Shaping a small binder for an ApeI dehydratase-like protein

The surface we are covering belongs to a bacterial ApeI dehydratase-like domain-containing protein. It consists of a largely hydrophobic patch of short helices and loops, bordered by a strand and loop rich in lysine and arginine. Our binder is a 73-residue miniprotein. Every structure and every effect on binding here is computed, and none is measured.

Target: MWFLLLDLDQPAPDEIRAGVVVNGDSPWFDGHFPDSPILPGIAQLKMVADVIGKARHQSLWVKRLHRVKFKRIVKPGELLEIHVKGTDNQYSFRITHNAEDVCYGMMSLDGKRH

Starting binder: MIKIIEKDDTLFLKDVDDGDYFLVFYKVSEDEKDGFYVEDEAGQKFYVKINDDNTITIYLPNTDISLRIEAID

A model of the two together, with the target as the first chain:
Amino acid sequence: MWFLLLDLDQPAPDEIRAGVVVNGDSPWFDGHFPDSPILPGIAQLKMVADVIGKARHQSLWVKRLHRVKFKRIVKPGELLEIHVKGTDNQYSFRITHNAEDVCYGMMSLDGKRH
Amino acid sequence: MIKIIEKDDTLFLKDVDDGDYFLVFYKVSEDEKDGFYVEDEAGQKFYVKINDDNTITIYLPNTDISLRIEAID
Repeated sequence: MWFLLLDLDQPAPDEIRAGVVVNGDSPWFDGHFPDSPILPGIAQLKMVADVIGKARHQSLWVKRLHRVKFKRIVKPGELLEIHVKGTDNQYSFRITHNAEDVCYGMMSLDGKRH
Repeated sequence: MIKIIEKDDTLFLKDVDDGDYFLVFYKVSEDEKDGFYVEDEAGQKFYVKINDDNTITIYLPNTDISLRIEAID
């Protein structure tokens, strides 16, 4: 797994919460980041899907995205809190750092290959 | 529904329901066999594959990490 999953909890049947960290040695920071490495937005979306897949013990891919907003940049080593709500492969999600929004939106997931 | 809007060498991934785009990529190669290379605003390089099922796959080069999403042009 390309991120460090610190904890994973399902406080309700329709709720997933996780604490995660992406260390600076992640391949997501390879490239032209000479003085300010940044976790790409697509990595954040992939991370949410992978957290849901871990909680459900399924390999899942992102079928649809709706109302996705990126509010701040993410640097290596920052503690991220992921909050997911939903069922039946339809989820709202929110990533925070120190209670400030990083990213939020909705995603539909699917386990079938196309 | 995500729509890909190409203007010059810039690709915008836009949510058609709320009118905003949420990801911006800059095309940095000619078309390859089934896709092309892009960079994000921070200079990170990705390979974008255009699939024939109204999806795209965004690969992190030299890894097995990718994100597939439903998208239309």

Each mutant is made from the best design so far, the parent, and compared with it.

We begin with D20E and F25L. In the parent, binder Asp20 forms a salt bridge with target Lys69, and binder Phe25 grazes target Ile42. The pair is predicted to be harmful. Glu20 keeps the bridge and Leu25 packs against Ile42, so these contacts don't explain the loss, though binder Arg68 now lies near the like-charged target Arg113.

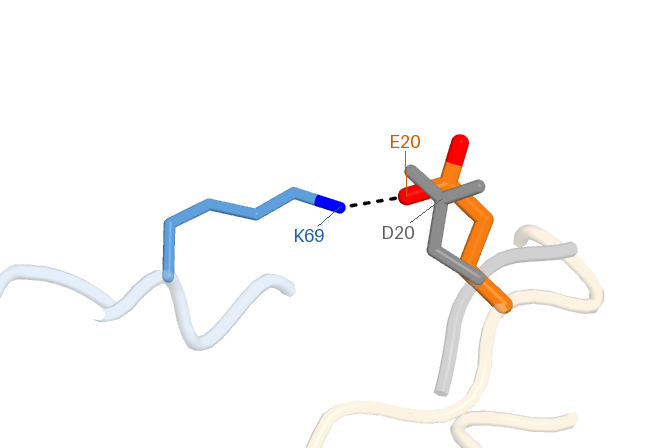
D20E beside target Lys69, with the old side chain gray, the new one orange and target residues blue. These views use one predicted model apiece and draw its polar contacts as dashes; the text counts only contacts that most of the models share.

Next come S66V and I69V. Binder Ser66 has a backbone hydrogen bond to target Lys46, while binder Ile69 rests on target Val62 and Leu65. The prediction is that this mutant is harmful. Val66 meets target Trp61 instead, and Val69 holds no steady contact. Either the missing bond or the shorter hydrophobic reach could be responsible.

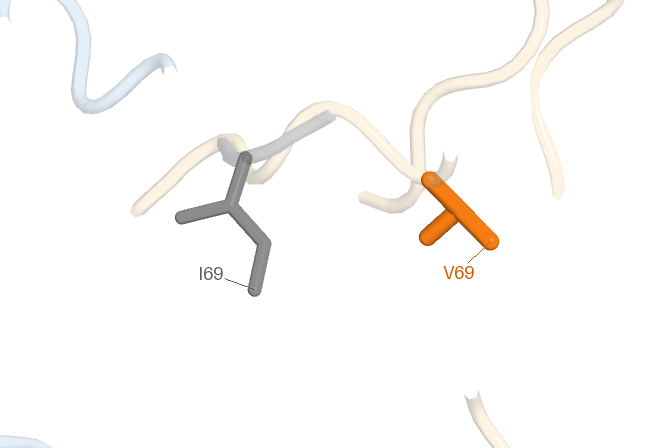
I69V, with the old binder laid onto the new pose and no target residue close enough to draw.

Now take G43N with E70Y. Binder Gly43 skims target Gly31, His32 and Phe33. Binder Glu70 pairs its backbone with target Lys63 and makes a salt bridge to target Arg64. Together the changes are predicted to be harmful. Asn43 finds no lasting partner, and Tyr70 merely leans on Lys63, so losing the polar links is a plausible cause.

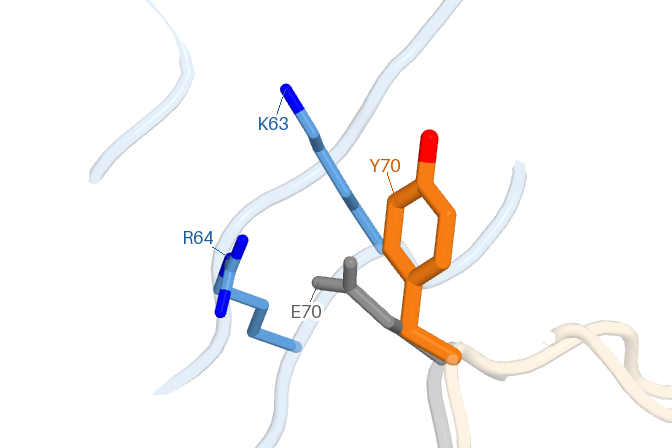
E70Y with target Lys63 and Arg64.

Q44S changes a binder glutamine that lies against target Phe33 and Pro40. It is predicted to be helpful, and this mutant becomes the parent. Ser44 only brushes target Trp28, His32, Ile38 and Pro40, while binder Leu23 gains contact with target Ile42. Perhaps the smaller side chain lets the surfaces settle together.

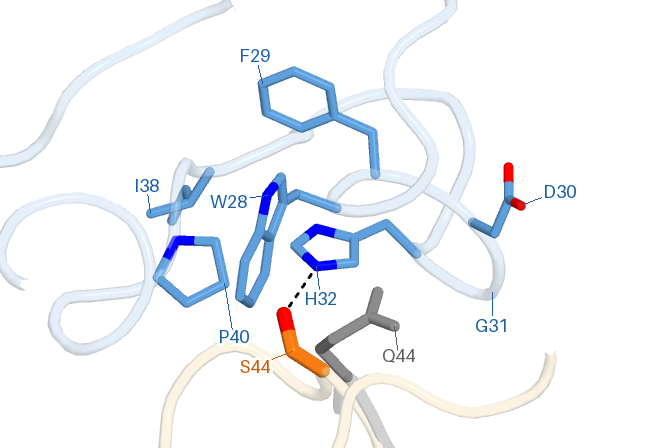
Q44S among target Trp28, His32, Ile38 and Pro40.

On that background we try D18F and I65F. Binder Asp18 is salt-bridged to target Lys69, and binder Ile65 sits against target Trp2 and Trp28. This combination is predicted to be very harmful. Phe18 lies on target Arg67 with no charge to offer, and Phe65 trades Trp2 for target Lys46. Both the lost bridge and the added bulk are suspects.

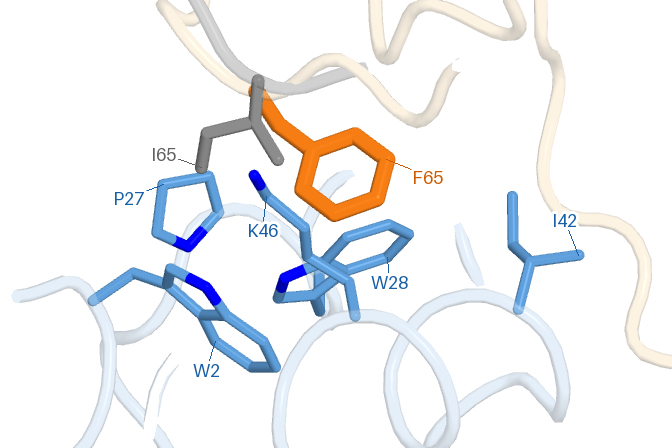
I65F near target Trp2, Trp28 and Lys46.

Another mutant combines I65L with R68T. Binder Ile65 touches those same tryptophans, and binder Arg68 lies on target Trp61 and hydrogen-bonds to the backbone of target His114. Here the changes are predicted to be helpful, and both carry forward. Leu65 keeps both tryptophans, Thr68 just grazes target Val62, and binder Leu67 picks up target Lys46. Leucine may fit better, or shedding a positive charge may suit this basic surface; we can't separate the two.

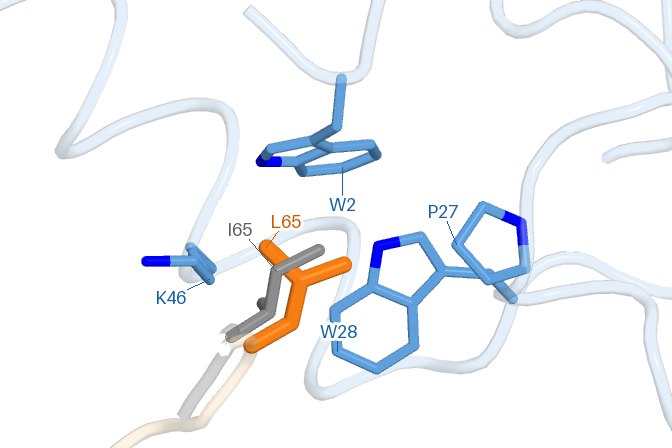
I65L with target Trp2, Pro27, Trp28 and Lys46.

Consider D18E with L60V. Binder Asp18 pairs with target Lys69, and binder Leu60 covers target Pro27 and Trp28. The result is predicted to be harmful. Glu18 moves its salt bridge to target Arg67, and Val60 keeps both neighbors. The switch of partner or valine's shorter reach might matter.

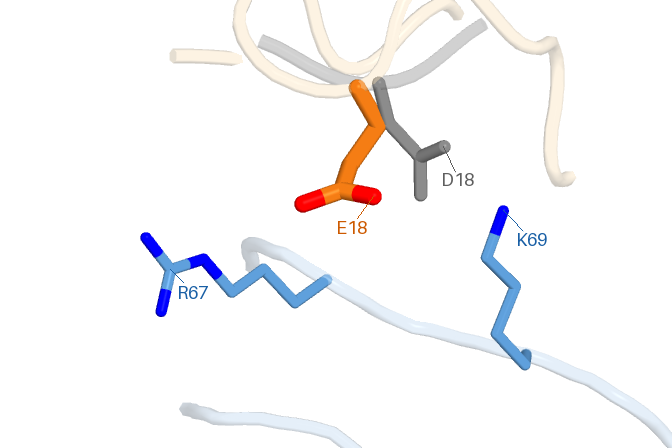
D18E with target Arg67 and Lys69.

S44D returns us to the binder serine that lightly touches target Trp28, Ile38 and Pro40. Aspartate is predicted to be harmful here. It packs against Pro40 but gains no salt bridge, and probably pays for bringing a charge into nonpolar surroundings. Of the three residues tried, the small, neutral one fares best.

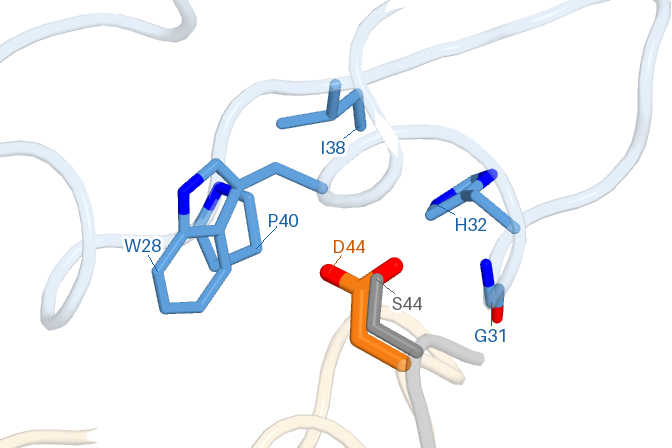
S44D among target Trp28, His32, Ile38 and Pro40.

Then we have D20S and E70K. Binder Asp20 bridges to target Lys69, and binder Glu70 lies against target Lys63, backbone bonded to backbone. The changes are predicted to be severely harmful. Ser20 retains a hydrogen bond to Lys69, while Lys70 shifts its backbone pairing to target Val62. Removing two acids and adding a base likely works against the target's positive charge.

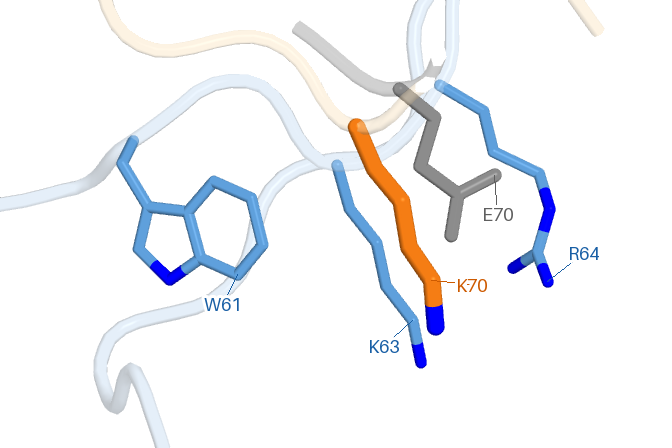
E70K with target Trp61, Lys63 and Arg64.

D18E appears again, now with I2V. Binder Asp18 faces target Lys69 as before, and binder Ile2 rests on target Leu65. This pairing is predicted to be harmless, with no clear gain, so the parent stays. Val2 scarcely reaches Leu65, while Glu18 bridges to both target Arg67 and Lys69. Either acid seems acceptable at 18, although opposing effects could be cancelling.

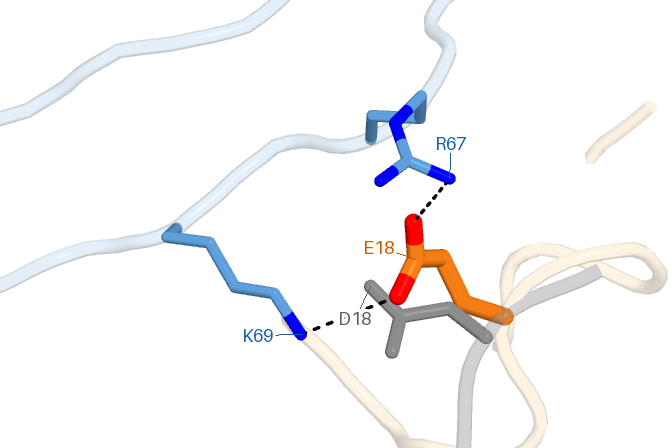
D18E alongside target Arg67 and Lys69.

We turn to F22I and L23F. Binder Phe22 contacts target Leu65 and Val68, and binder Leu23 contacts target Ile42 and Phe70. These changes are predicted to be helpful, giving us a new parent. Ile22 keeps only Val68, but Phe23 spreads across target Gly41, Ile42, Leu45 and Phe70. The ring probably fills this hydrophobic patch more fully, though neither change is tested alone.

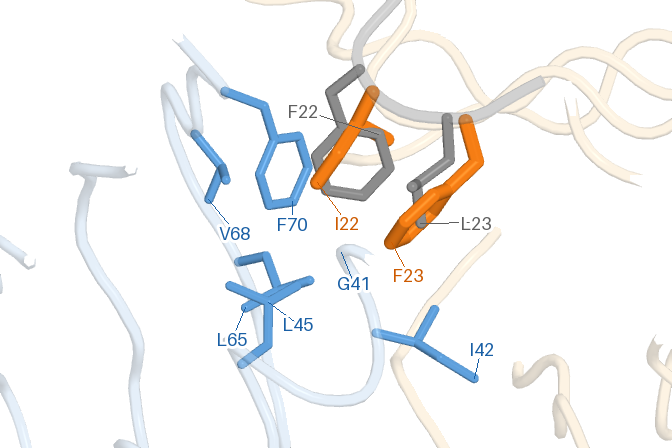
L23F and F22I against target Gly41, Ile42, Leu45, Leu65, Val68 and Phe70.

From there we make L60V and E70Q. Binder Leu60 lies on target Pro27 and Trp28, while binder Glu70 has its backbone bond to target Lys63 and a salt bridge to target Arg64. The mutant is predicted to be harmful. Val60 lets go of Pro27, and Gln70 keeps the backbone bond without the bridge. Either loss could contribute.

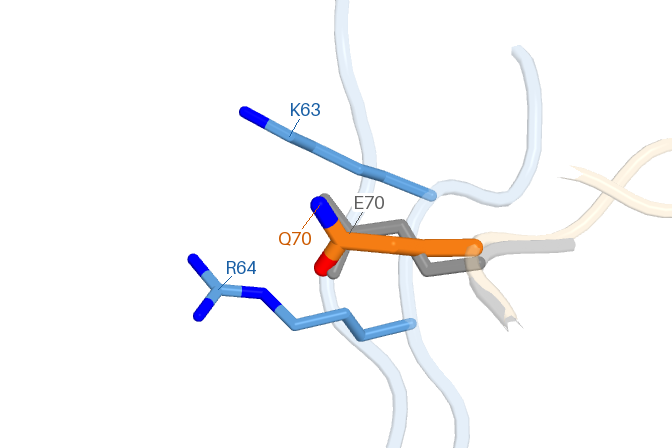
E70Q with target Lys63 and Arg64.

What about E70Q alone, changing the same binder glutamate beside target Lys63 and Arg64? By itself it is predicted to be harmful. The backbone pairing survives, but contact with Arg64 disappears. Glutamine is nearly the same size as glutamate, so this points to the negative charge as the valuable feature.

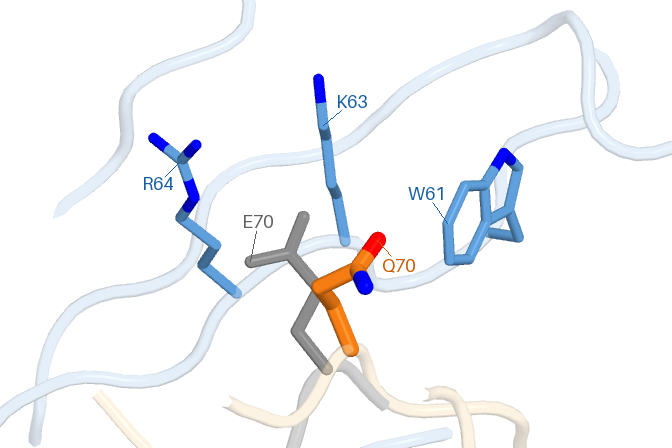
E70Q near target Trp61, Lys63 and Arg64.

Now E70Q is joined by T63S. Binder Thr63 touches target Pro27, and binder Glu70 again starts out bridged to target Arg64. Once more, the prediction is harmful. Ser63 has no steady contact, and Gln70 retains just its backbone bond. The missing charge may be enough to explain this, leaving the serine's effect uncertain.

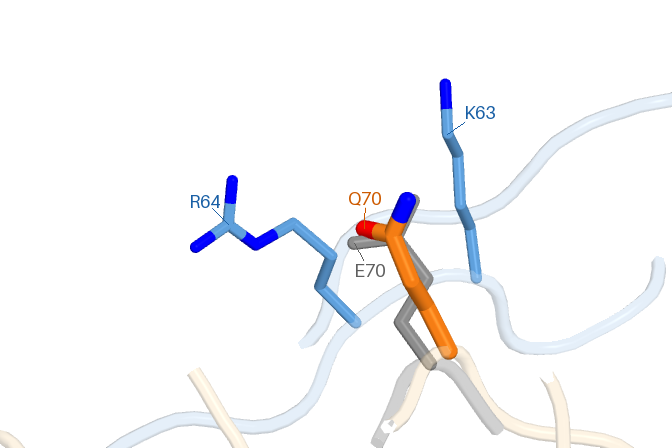
E70Q beside target Lys63 and Arg64.

Take F23M with L60Q. Binder Phe23 spans target Gly41, Ile42, Leu45 and Phe70, and binder Leu60 covers target Pro27 and Trp28. Making both changes is predicted to be highly harmful. Met23 misses Leu45, and Gln60 swaps its packing for a hydrogen bond to the Pro27 backbone. That bond apparently cannot repay the hydrophobic contact lost at the two sites.

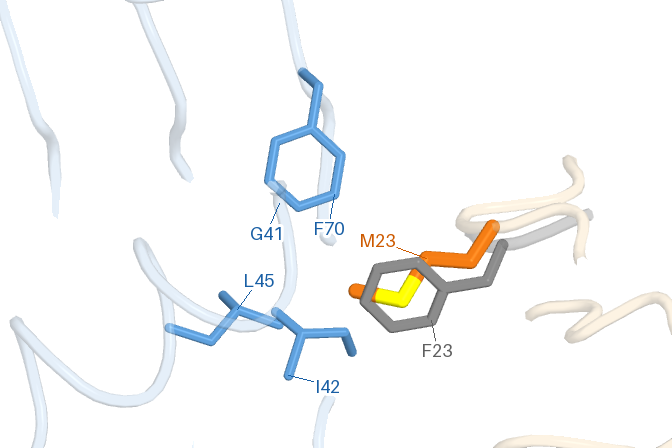
F23M with target Gly41, Ile42, Leu45 and Phe70.

A42H changes a binder loop alanine that touches target Ile38. It is predicted to be harmless, but no better, and we keep the parent. His42 touches the same isoleucine, which suggests spare room with little to gain from filling it.

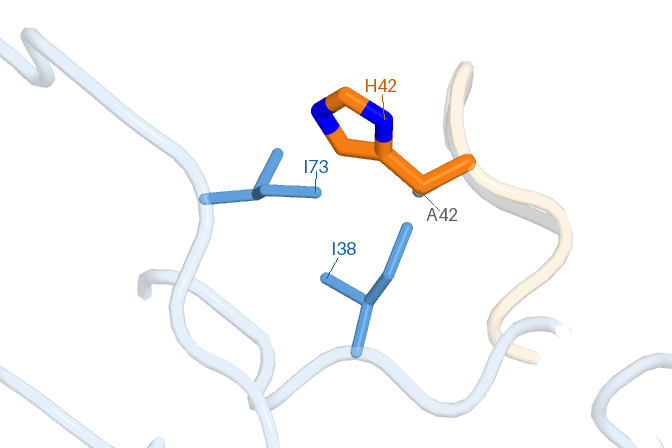
A42H with target Ile38 and Ile73.

The best design therefore carries F22I, L23F, Q44S, I65L and R68T. It is predicted to bind far better than the start, with a confidently modelled interface in which binder Ser44 hydrogen-bonds to target His32.

Final binder: MIKIIEKDDTLFLKDVDDGDYIFVFYKVSEDEKDGFYVEDEAGSKFYVKINDDNTITIYLPNTDLSLTIEAID

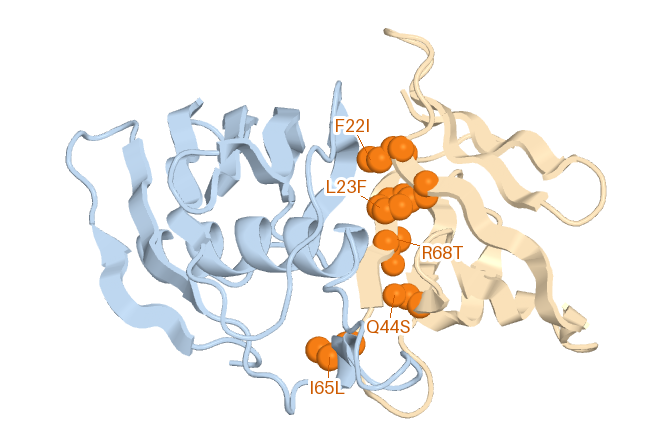
The final complex, with the target pale blue, the binder pale orange and side chains that differ from the start as orange spheres.

So what does this target want? The predictions favor a hydrophobic center, with binder Phe23, alongside Ile22, covering the patch around target Ile42, Leu45, Val68 and Phe70. Binder Phe46, Ile58 and Leu67 also meet target Ile42, though they are never varied. Leucines at binder positions 60 and 65 suit the area around target Trp28, binder Ile69 reaches target Leu65, and position 44 is best small and neutral.

Along the basic border, the predictions favor acids: binder positions 18 and 20 facing target Lys69, and Glu70 facing target Arg64, with threonine at binder position 68. They argue against neutralizing or reversing Glu70 and against placing an acid at 44. With less certainty, because those changes come in pairs, they also discourage removing the acids at 18 and 20, putting a ring at 65, and trading the hydrophobic side chains at 23, 60 and 69 for smaller or more polar ones.